Q: The target is a type II toxin-antitoxin system RatA family toxin from Gammaproteobacteria.

Target sequence: MPSINKTSLVSVPTETMYQVVNTVSAYPEFVEGCSGSKVLEESETRMVAQIAVEKAGFSQTFTTENELVPNQSIHLNLVDGPFKFLRGEWRFEALNDDACKVIFNLEFEFKSKLMGMAFNGAFKQVAESMMQSFINRAKQLSEQG

Starting binder: DKEYTAEEIRDMILEFIREQKDKSSKSELKEFLRALIRSAAEYGTDPNHRKLYEEAKKAYRELSQ

Predicted starting complex, target first:
């Protein structure tokens, strides 16, 4: 079962980092590997979002229901997609007013053994690349203002 | 990182096609096979992807007849 467990220390405020990750509608503008996004439902504590991912022949759309704790965490649960299982977690921990620790955990399994053998690596690379895209975007926004 | 035989990979492809036959058009199945071929070409240093390249091309040709 492929998984991602990554932690990064970032010189941006926690709320900036949370906002970048939670602004799903903007993903196609800056997230490498994201070819489309759609927010189906949104509140302060809940989001249903659809993401289209494209990498190395892999081109799939999936939908998650996200449990939000503003500026603290985002938990992703699969609603629909080519996965038997997908769960994710973002956590944002303040180091001080201008820096945070970003924690990303993801586990997934494709419905098909074939898809898993063919695309586990590509999807893992997309997910890891998304974290870097978010960090880069947060730094840009922080520098602008 | 299990290494599969060419026969195992061929069987995975055939099983997927059987499972999708009533759910997907022939055109959609051909697009999926093309995606497998593209992924296999991109990651061609991996033994599983080298075998996938050959077996997915065979399946694509057979489905196109």
């Amino acid at each position: 079962m492929p998984s991602i467990n990554k932690t990064s220390l970032v010189s941006v405020p926690t709320e900036t980092m949370y906002q970048v990750v939670n602004t799903v509608s903007a993903y196609p503008e800056f997230v490498e590997g994201c070819s489309g996004s759609k927010v189906l439902e949104e509140s302060e504590t809940r989001m249903v979002a659809q993401i289209a991912v494209e990498k190395a022949g892999f081109s799939q759309t999936f939908t998650t229901e996200n449990e939000l704790v503003p500026n603290q965490s985002i938990h992703l649960n699969l609603v629909d997609g080519p996965f038997k299982f997908l769960r994710g977690e973002w956590r944002f921990e303040a180091l001080n007013d201008d820096a945070c620790k970003v924690i990303f955990n993801l586990e997934f399994e494709f419905k098909s053994k074939l898809m898993g053998m063919a695309f586990n690596g590509a999807f893992k690379q997309v997910a890891e690349s998304m974290m870097q895209s978010f960090i880069n975007r947060a730094k840009q926004l922080s520098e602008q203002g | 990182d299990k290494e599969y035989t060419a026969e195992e990979i061929r069987d995975m492809i055939l099983e997927f096609i059987r499972e999708q036959k009533d759910k997907s058009s022939k055109s959609e199945l051909k697009e999926f096979l093309r995606a497998l071929i593209r992924s296999a070409a991109e990651y061609g240093t991996d033994p599983n992807h080298r075998k996938l390249y050959e077996e997915a091309k065979k399946a694509y040709r057979e489905l196109s007849q």

A: Every structure and binding change here is computed, not measured.

Q: Would the binder's Ala35→Gly variant bind less well than the starting design?

A: No, it is predicted to bind better and becomes the incumbent. Either residue at this helix 2 position only grazes the target's Ala56, Gly57 and Phe119. Losing the methyl may let the helix settle closer, but the contacts don't explain the gain.

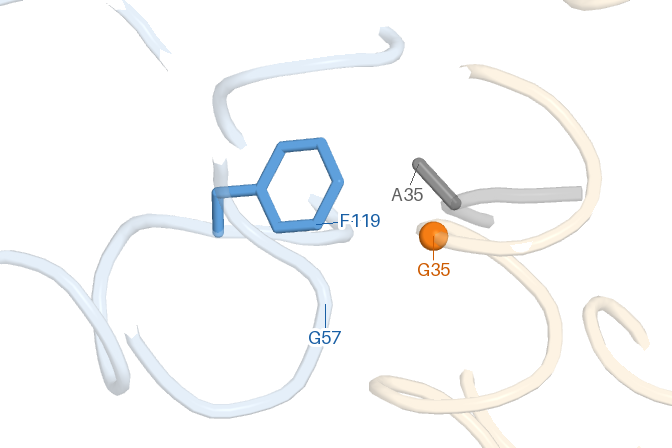
Ala35→Gly near the target's Gly57 and Phe119, with the old side chain gray, the new one orange and target residues blue. Only one of the repeated predictions is pictured each time, with dashes for its possible hydrogen bonds; the description keeps to bonds found in a majority of the models.

Q: What happens to affinity with Met12→Ile/Tyr43→Ser/His49→Phe?

A: Predicted affinity falls. Ile12 keeps methionine's contacts with the target's Lys113 and Leu114. But Ser43 gives up tyrosine's packing and hydrogen bonds with target Ala122 and Gln125, and Phe49 cannot reproduce histidine's hydrogen bond to the target's Ala118 backbone. Either loss could contribute.

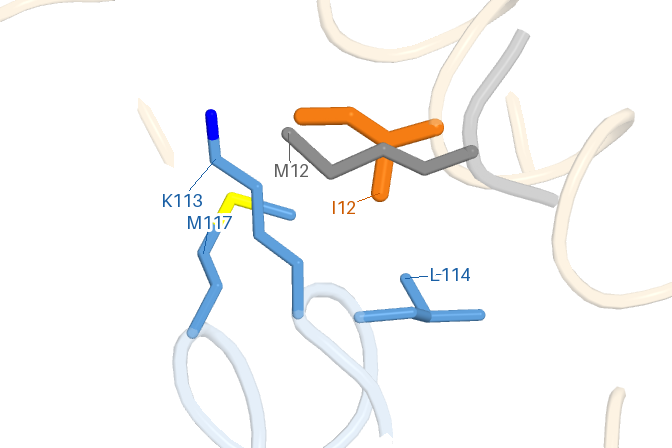
Met12→Ile beside the target's Lys113, Leu114 and Met117.

Q: Would Arg38→Lys make a stronger or weaker candidate?

A: Neither; it looks equivalent in the model, so Arg38 stays. Arginine lies against the target's loop at Gly57, and lysine, also long and positive, reaches both Ala56 and Gly57.

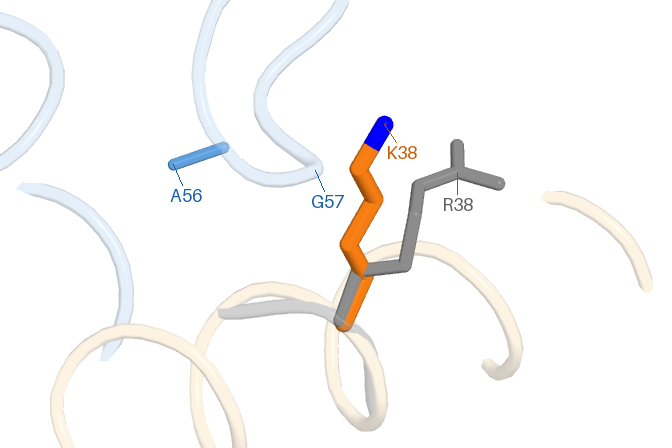
Arg38→Lys beside the target's Ala56 and Gly57.

Q: Your verdict on Leu52→Glu: tighter, looser or the same?

A: Much looser, by prediction. Both side chains reach from helix 3 to the target's Met117 and Ala118. Those are nonpolar neighbors, so the likely cost is burying a charge where leucine fits comfortably.

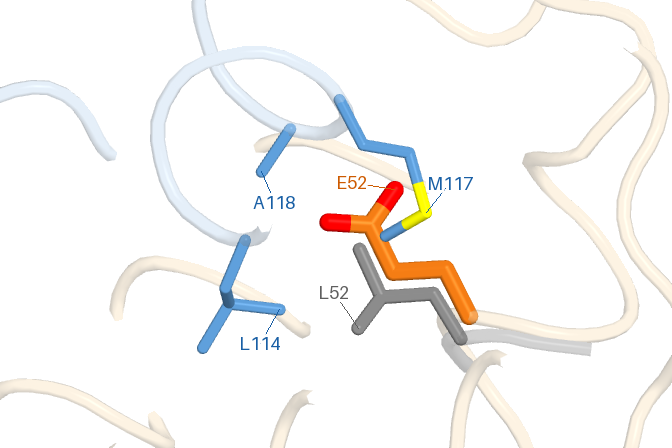
Leu52→Glu among the target's Leu114, Met117 and Ala118.

Q: Does Leu36→Val/Glu42→Ile/Tyr43→Phe make a better binder?

A: Yes, the model says so, and this becomes the incumbent, with Gly35 retained. Position 36 trades the target's Leu114 for Ala118 while keeping Phe119. Ile42 replaces a charge with a hydrocarbon against target Ala56. Phe43 loses tyrosine's hydrogen bonds but covers target Gly121, Ala122 and Gln125.

Elsewhere, the binder's Met12 gains contact with Met117, and its His49 now bonds to the backbone of Met117 instead of Ala118. A more nonpolar face plausibly helps, though no single edit can take the credit.

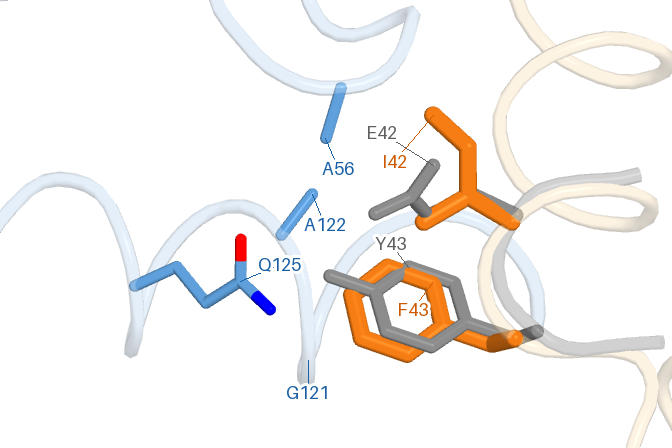
Tyr43→Phe and Glu42→Ile near the target's Ala56, Gly121, Ala122 and Gln125.

Q: Does Lys2→Arg/Ala6→Ser/Phe16→Val hurt binding?

A: No, predicted binding is essentially unchanged, and the incumbent stays. Positions 2 and 6 make no lasting target contact before or after. In helix 1, Val16 keeps the target's Leu114 but loses Ser112 and Met115, so the ring's extra reach appears dispensable here.

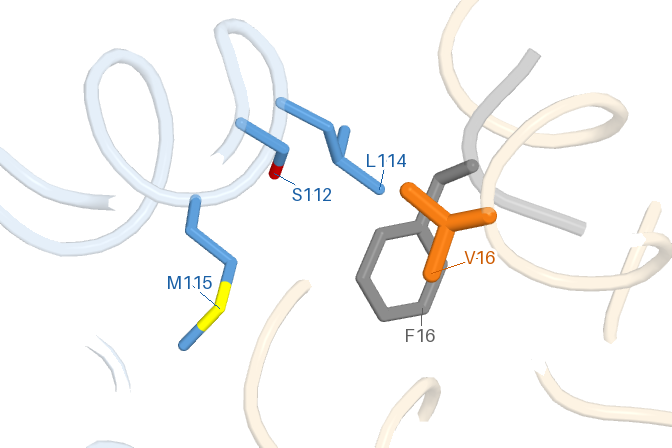
Phe16→Val near the target's Ser112, Leu114 and Met115.

Q: Would the Ser39→Gly variant bind less well than the incumbent?

A: Yes, it is expected to. Serine hydrogen-bonds to the target's Ala118 backbone and rests against Phe119, whereas glycine merely brushes Ala56. That small hydroxyl probably helps anchor helix 2.

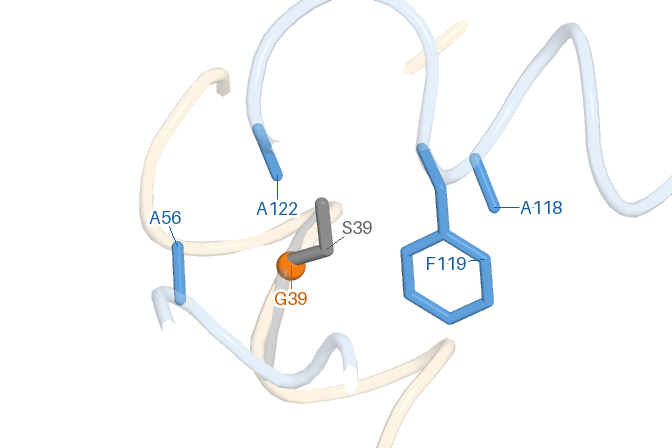
Ser39→Gly near the target's Ala56, Ala118, Phe119 and Ala122.

Q: How does affinity respond to Val36→Met/Arg38→Phe/Leu52→Phe?

A: Computed affinity falls sharply. Met36 and Phe52 each add the target's Leu114 to their contacts, while Phe38 keeps Ala56 but loses Gly57. The binder's Met12 loses target Lys113 and Met117, and its Phe16 loses Ser112. The added bulk may push helix 1 away, though the edits' effects can't be separated.

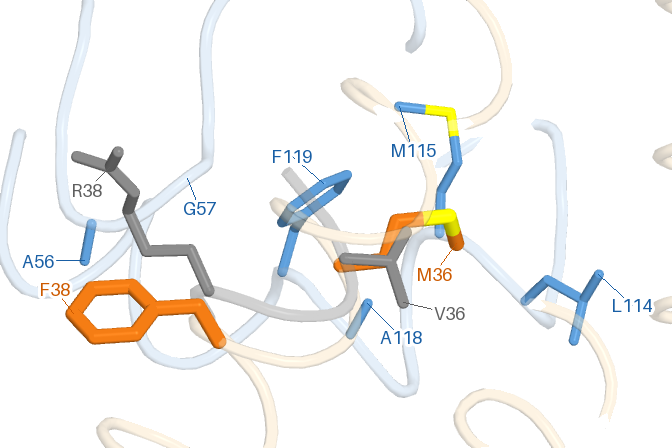
Val36→Met and Arg38→Phe near the target's Ala56, Gly57, Leu114, Met115, Ala118 and Phe119.

Q: Is Glu54→Ala a stronger or weaker candidate?

A: Neither, according to the model, and Glu54 stays. This helix 3 position has no stable contact with the target as either residue.

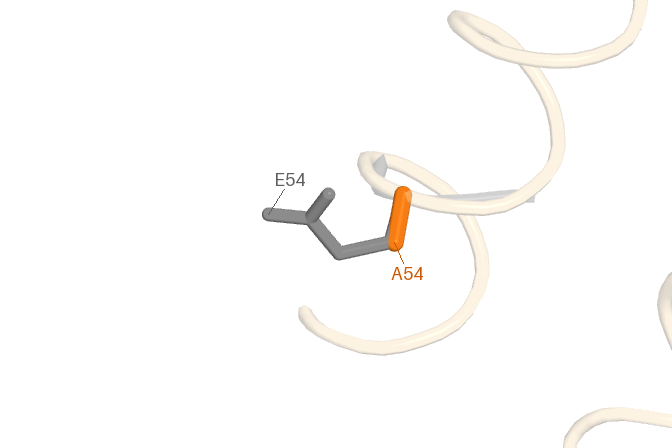
Glu54→Ala, with no target residue close enough to draw.

Q: Tighter, looser or the same for Lys51→Arg?

A: The same, by prediction, so Lys51 stays. The edit keeps the positive charge, and neither side chain steadily engages the target.

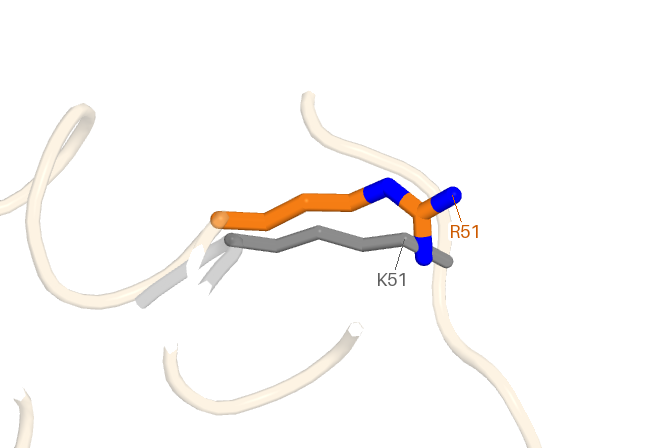
Lys51→Arg, with no target residue near enough to show.

Q: Does His49→Tyr improve the binder?

A: No, it is predicted to be far worse. Histidine hydrogen-bonds to the target's Met117 backbone, and with tyrosine the model finds no reliable binding arrangement. The longer side chain may be unable to place its polar group in the same spot.

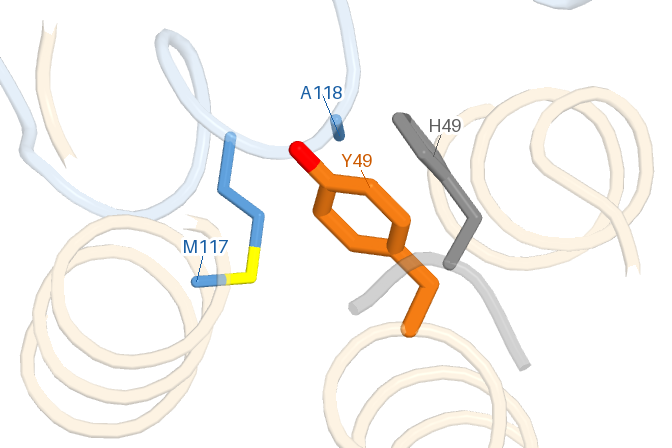
His49→Tyr near the target's Met117 and Ala118, with the variant laid onto the earlier design's pose.

Q: Does Phe43→Tyr harm binding?

A: No, modelled binding hardly changes, and Phe43 stays. Tyrosine covers the same Gly121, Ala122 and Gln125 on the target and adds Ala56. The ring seems to matter more than the hydroxyl, which suggests the earlier triple edit's gain owes more to positions 36 and 42.

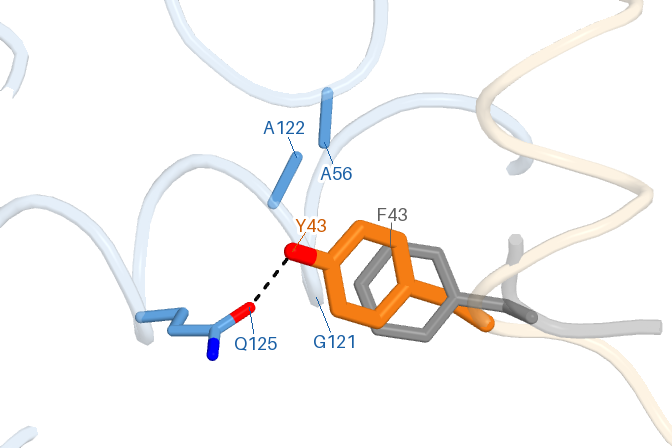
Phe43→Tyr beside the target's Ala56, Gly121, Ala122 and Gln125.

Q: Would Arg38→Leu/Ser39→Tyr/His49→Met bind less well than the incumbent?

A: Yes, far less well in the prediction, and the binder sits differently. Leu38 moves from the target's Ala56 and Gly57 to Val53 and Glu54. Tyr39 meets target Phe119, Ala122 and Val126, while Met49 has no lasting contact. The backbone hydrogen bonds from both Ser39 and His49 are gone, which may explain the rearrangement.

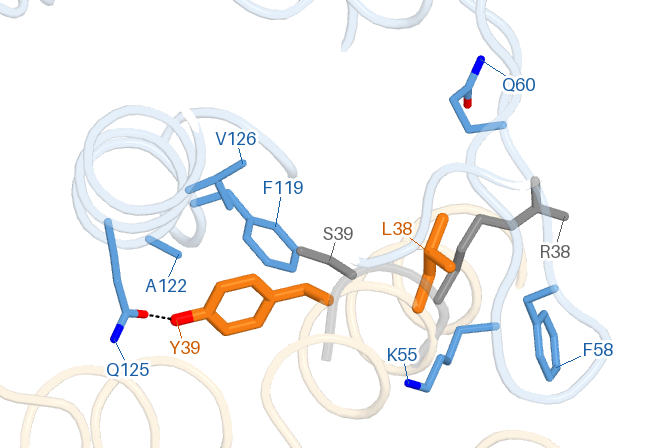
Ser39→Tyr and Arg38→Leu near the target's Lys55, Phe58, Gln60, Phe119, Ala122, Gln125 and Val126, with the old binder laid onto the new pose.

Q: What does Phe32→Tyr/Gly35→Phe/Leu52→Ile do to affinity?

A: Predicted affinity drops steeply, and no placement is trustworthy enough to read new contacts from. In the incumbent, Phe32 nestles against the target's Leu114, Met115 and Phe119, Gly35 skims Gly57 and Phe119, and Leu52 meets Met117 and Ala118. A hydroxyl among nonpolar groups, a ring in a tight space or a reshaped side chain at 52 could each interfere.

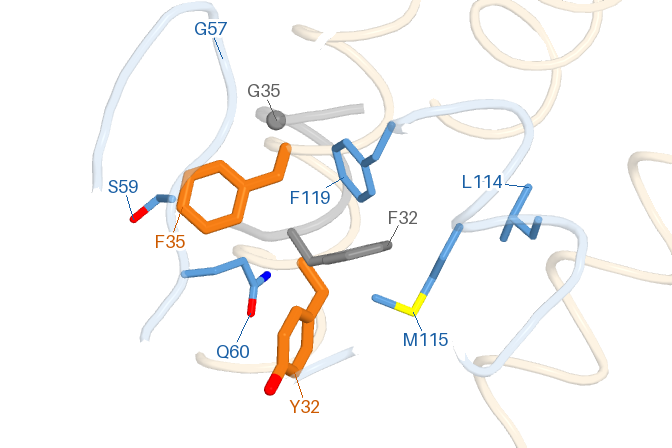
Phe32→Tyr and Gly35→Phe near the target's Gly57, Ser59, Gln60, Leu114, Met115 and Phe119.

Q: Would Phe32→Tyr/Phe43→Met/Leu52→Asn be stronger or weaker?

A: Much weaker, it seems from the model, which cannot place this binder with confidence. Positions 32 and 52 turn more polar where they face the target's nonpolar side chains, and 43 loses the ring that covers Gly121, Ala122 and Gln125. Which change matters most is unresolved.

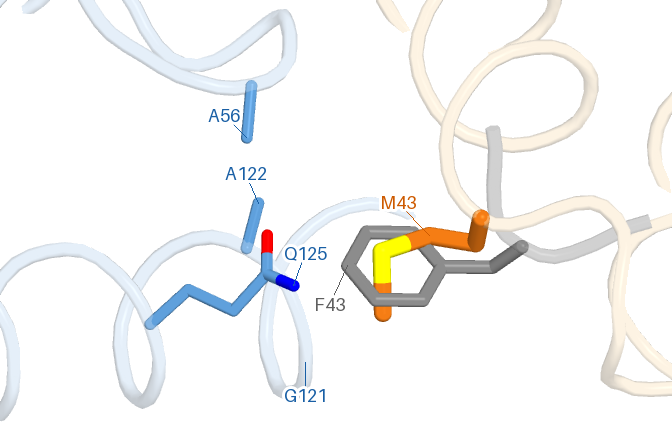
Phe43→Met near the target's Ala56, Gly121, Ala122 and Gln125.

Q: Your verdict on Phe43→Ile?

A: Far looser, as computed. The binder adopts another pose, with Ile43 against the target's Phe110, Phe119, Ala122 and Phe123, away from Gly121 and Gln125. Hydrophobicity alone appears insufficient; a branched side chain probably can't cover that stretch of target helix as a flat ring does.

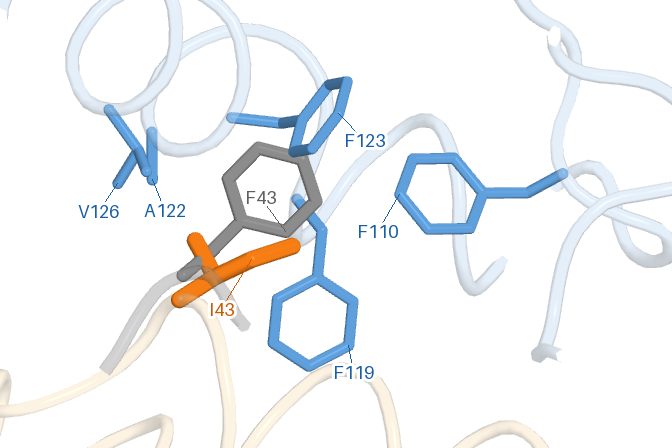
Phe43→Ile near the target's Phe110, Phe119, Ala122, Phe123 and Val126, with the old binder laid onto the new pose.

Q: Does Phe43→Val make a better binder?

A: No, a far worse one in the prediction. Valine retains only the target's Ala122, the pose shifts, and the binder's Phe16 loses target Met115. This again points to a need for an aromatic ring at 43.

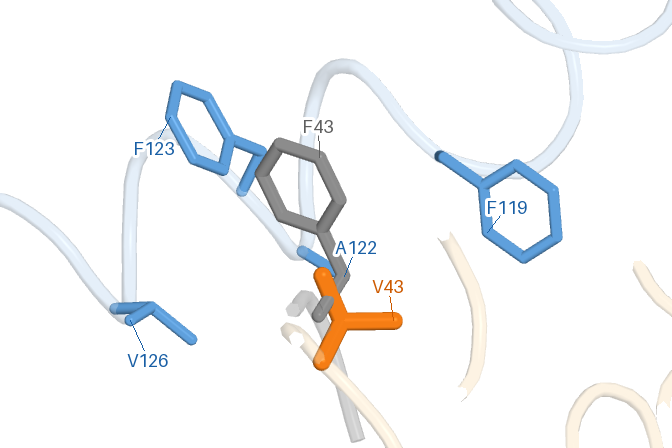
Phe43→Val near the target's Phe119, Ala122, Phe123 and Val126, with the old binder laid onto the new pose.

Q: Which design is best overall?

A: The incumbent carrying Ala35→Gly/Leu36→Val/Glu42→Ile/Tyr43→Phe. It is predicted to bind far better than the start, with a confidently modelled interface.

Final binder: DKEYTAEEIRDMILEFIREQKDKSSKSELKEFLRGVIRSAAIFGTDPNHRKLYEEAKKAYRELSQ

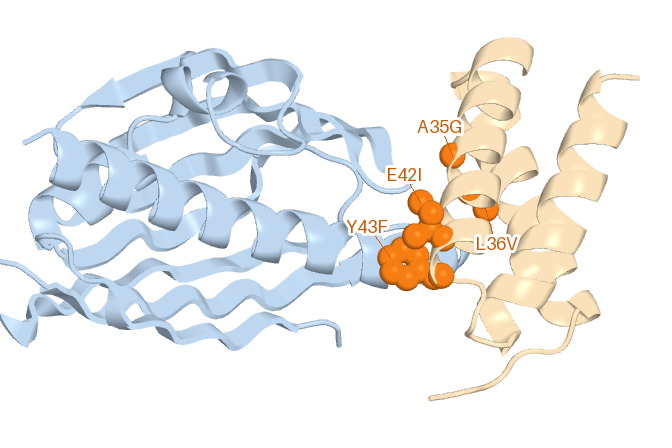
The whole final complex, with the target pale blue, the binder pale orange and the side chains that differ from the start as orange spheres.

Q: What does this target want from a binder?

A: The predictions favor a close, mostly nonpolar fit around the target's Leu114, Met117, Ala118 and Phe119. The binder's Phe32, Val36 and Leu52 supply it, supported by Tyr4 and helix 1. They also favor an aromatic ring at 43, either Phe or Tyr, glycine at 35, and Ser39 and His49 for hydrogen bonds to the target's backbone. Val36 and Ile42 are favored together, though neither is tested alone.

Position 38 accepts Arg or Lys, and 2, 6, 16, 51 and 54 tolerate the substitutions tried. The predictions argue against a charge at 52, Ile or Val at 43, glycine at 39 and tyrosine at 49. Extra bulk at 35, 36, 39 or 52 and a hydroxyl at 32 also look unfavorable, but that evidence comes only from combined edits.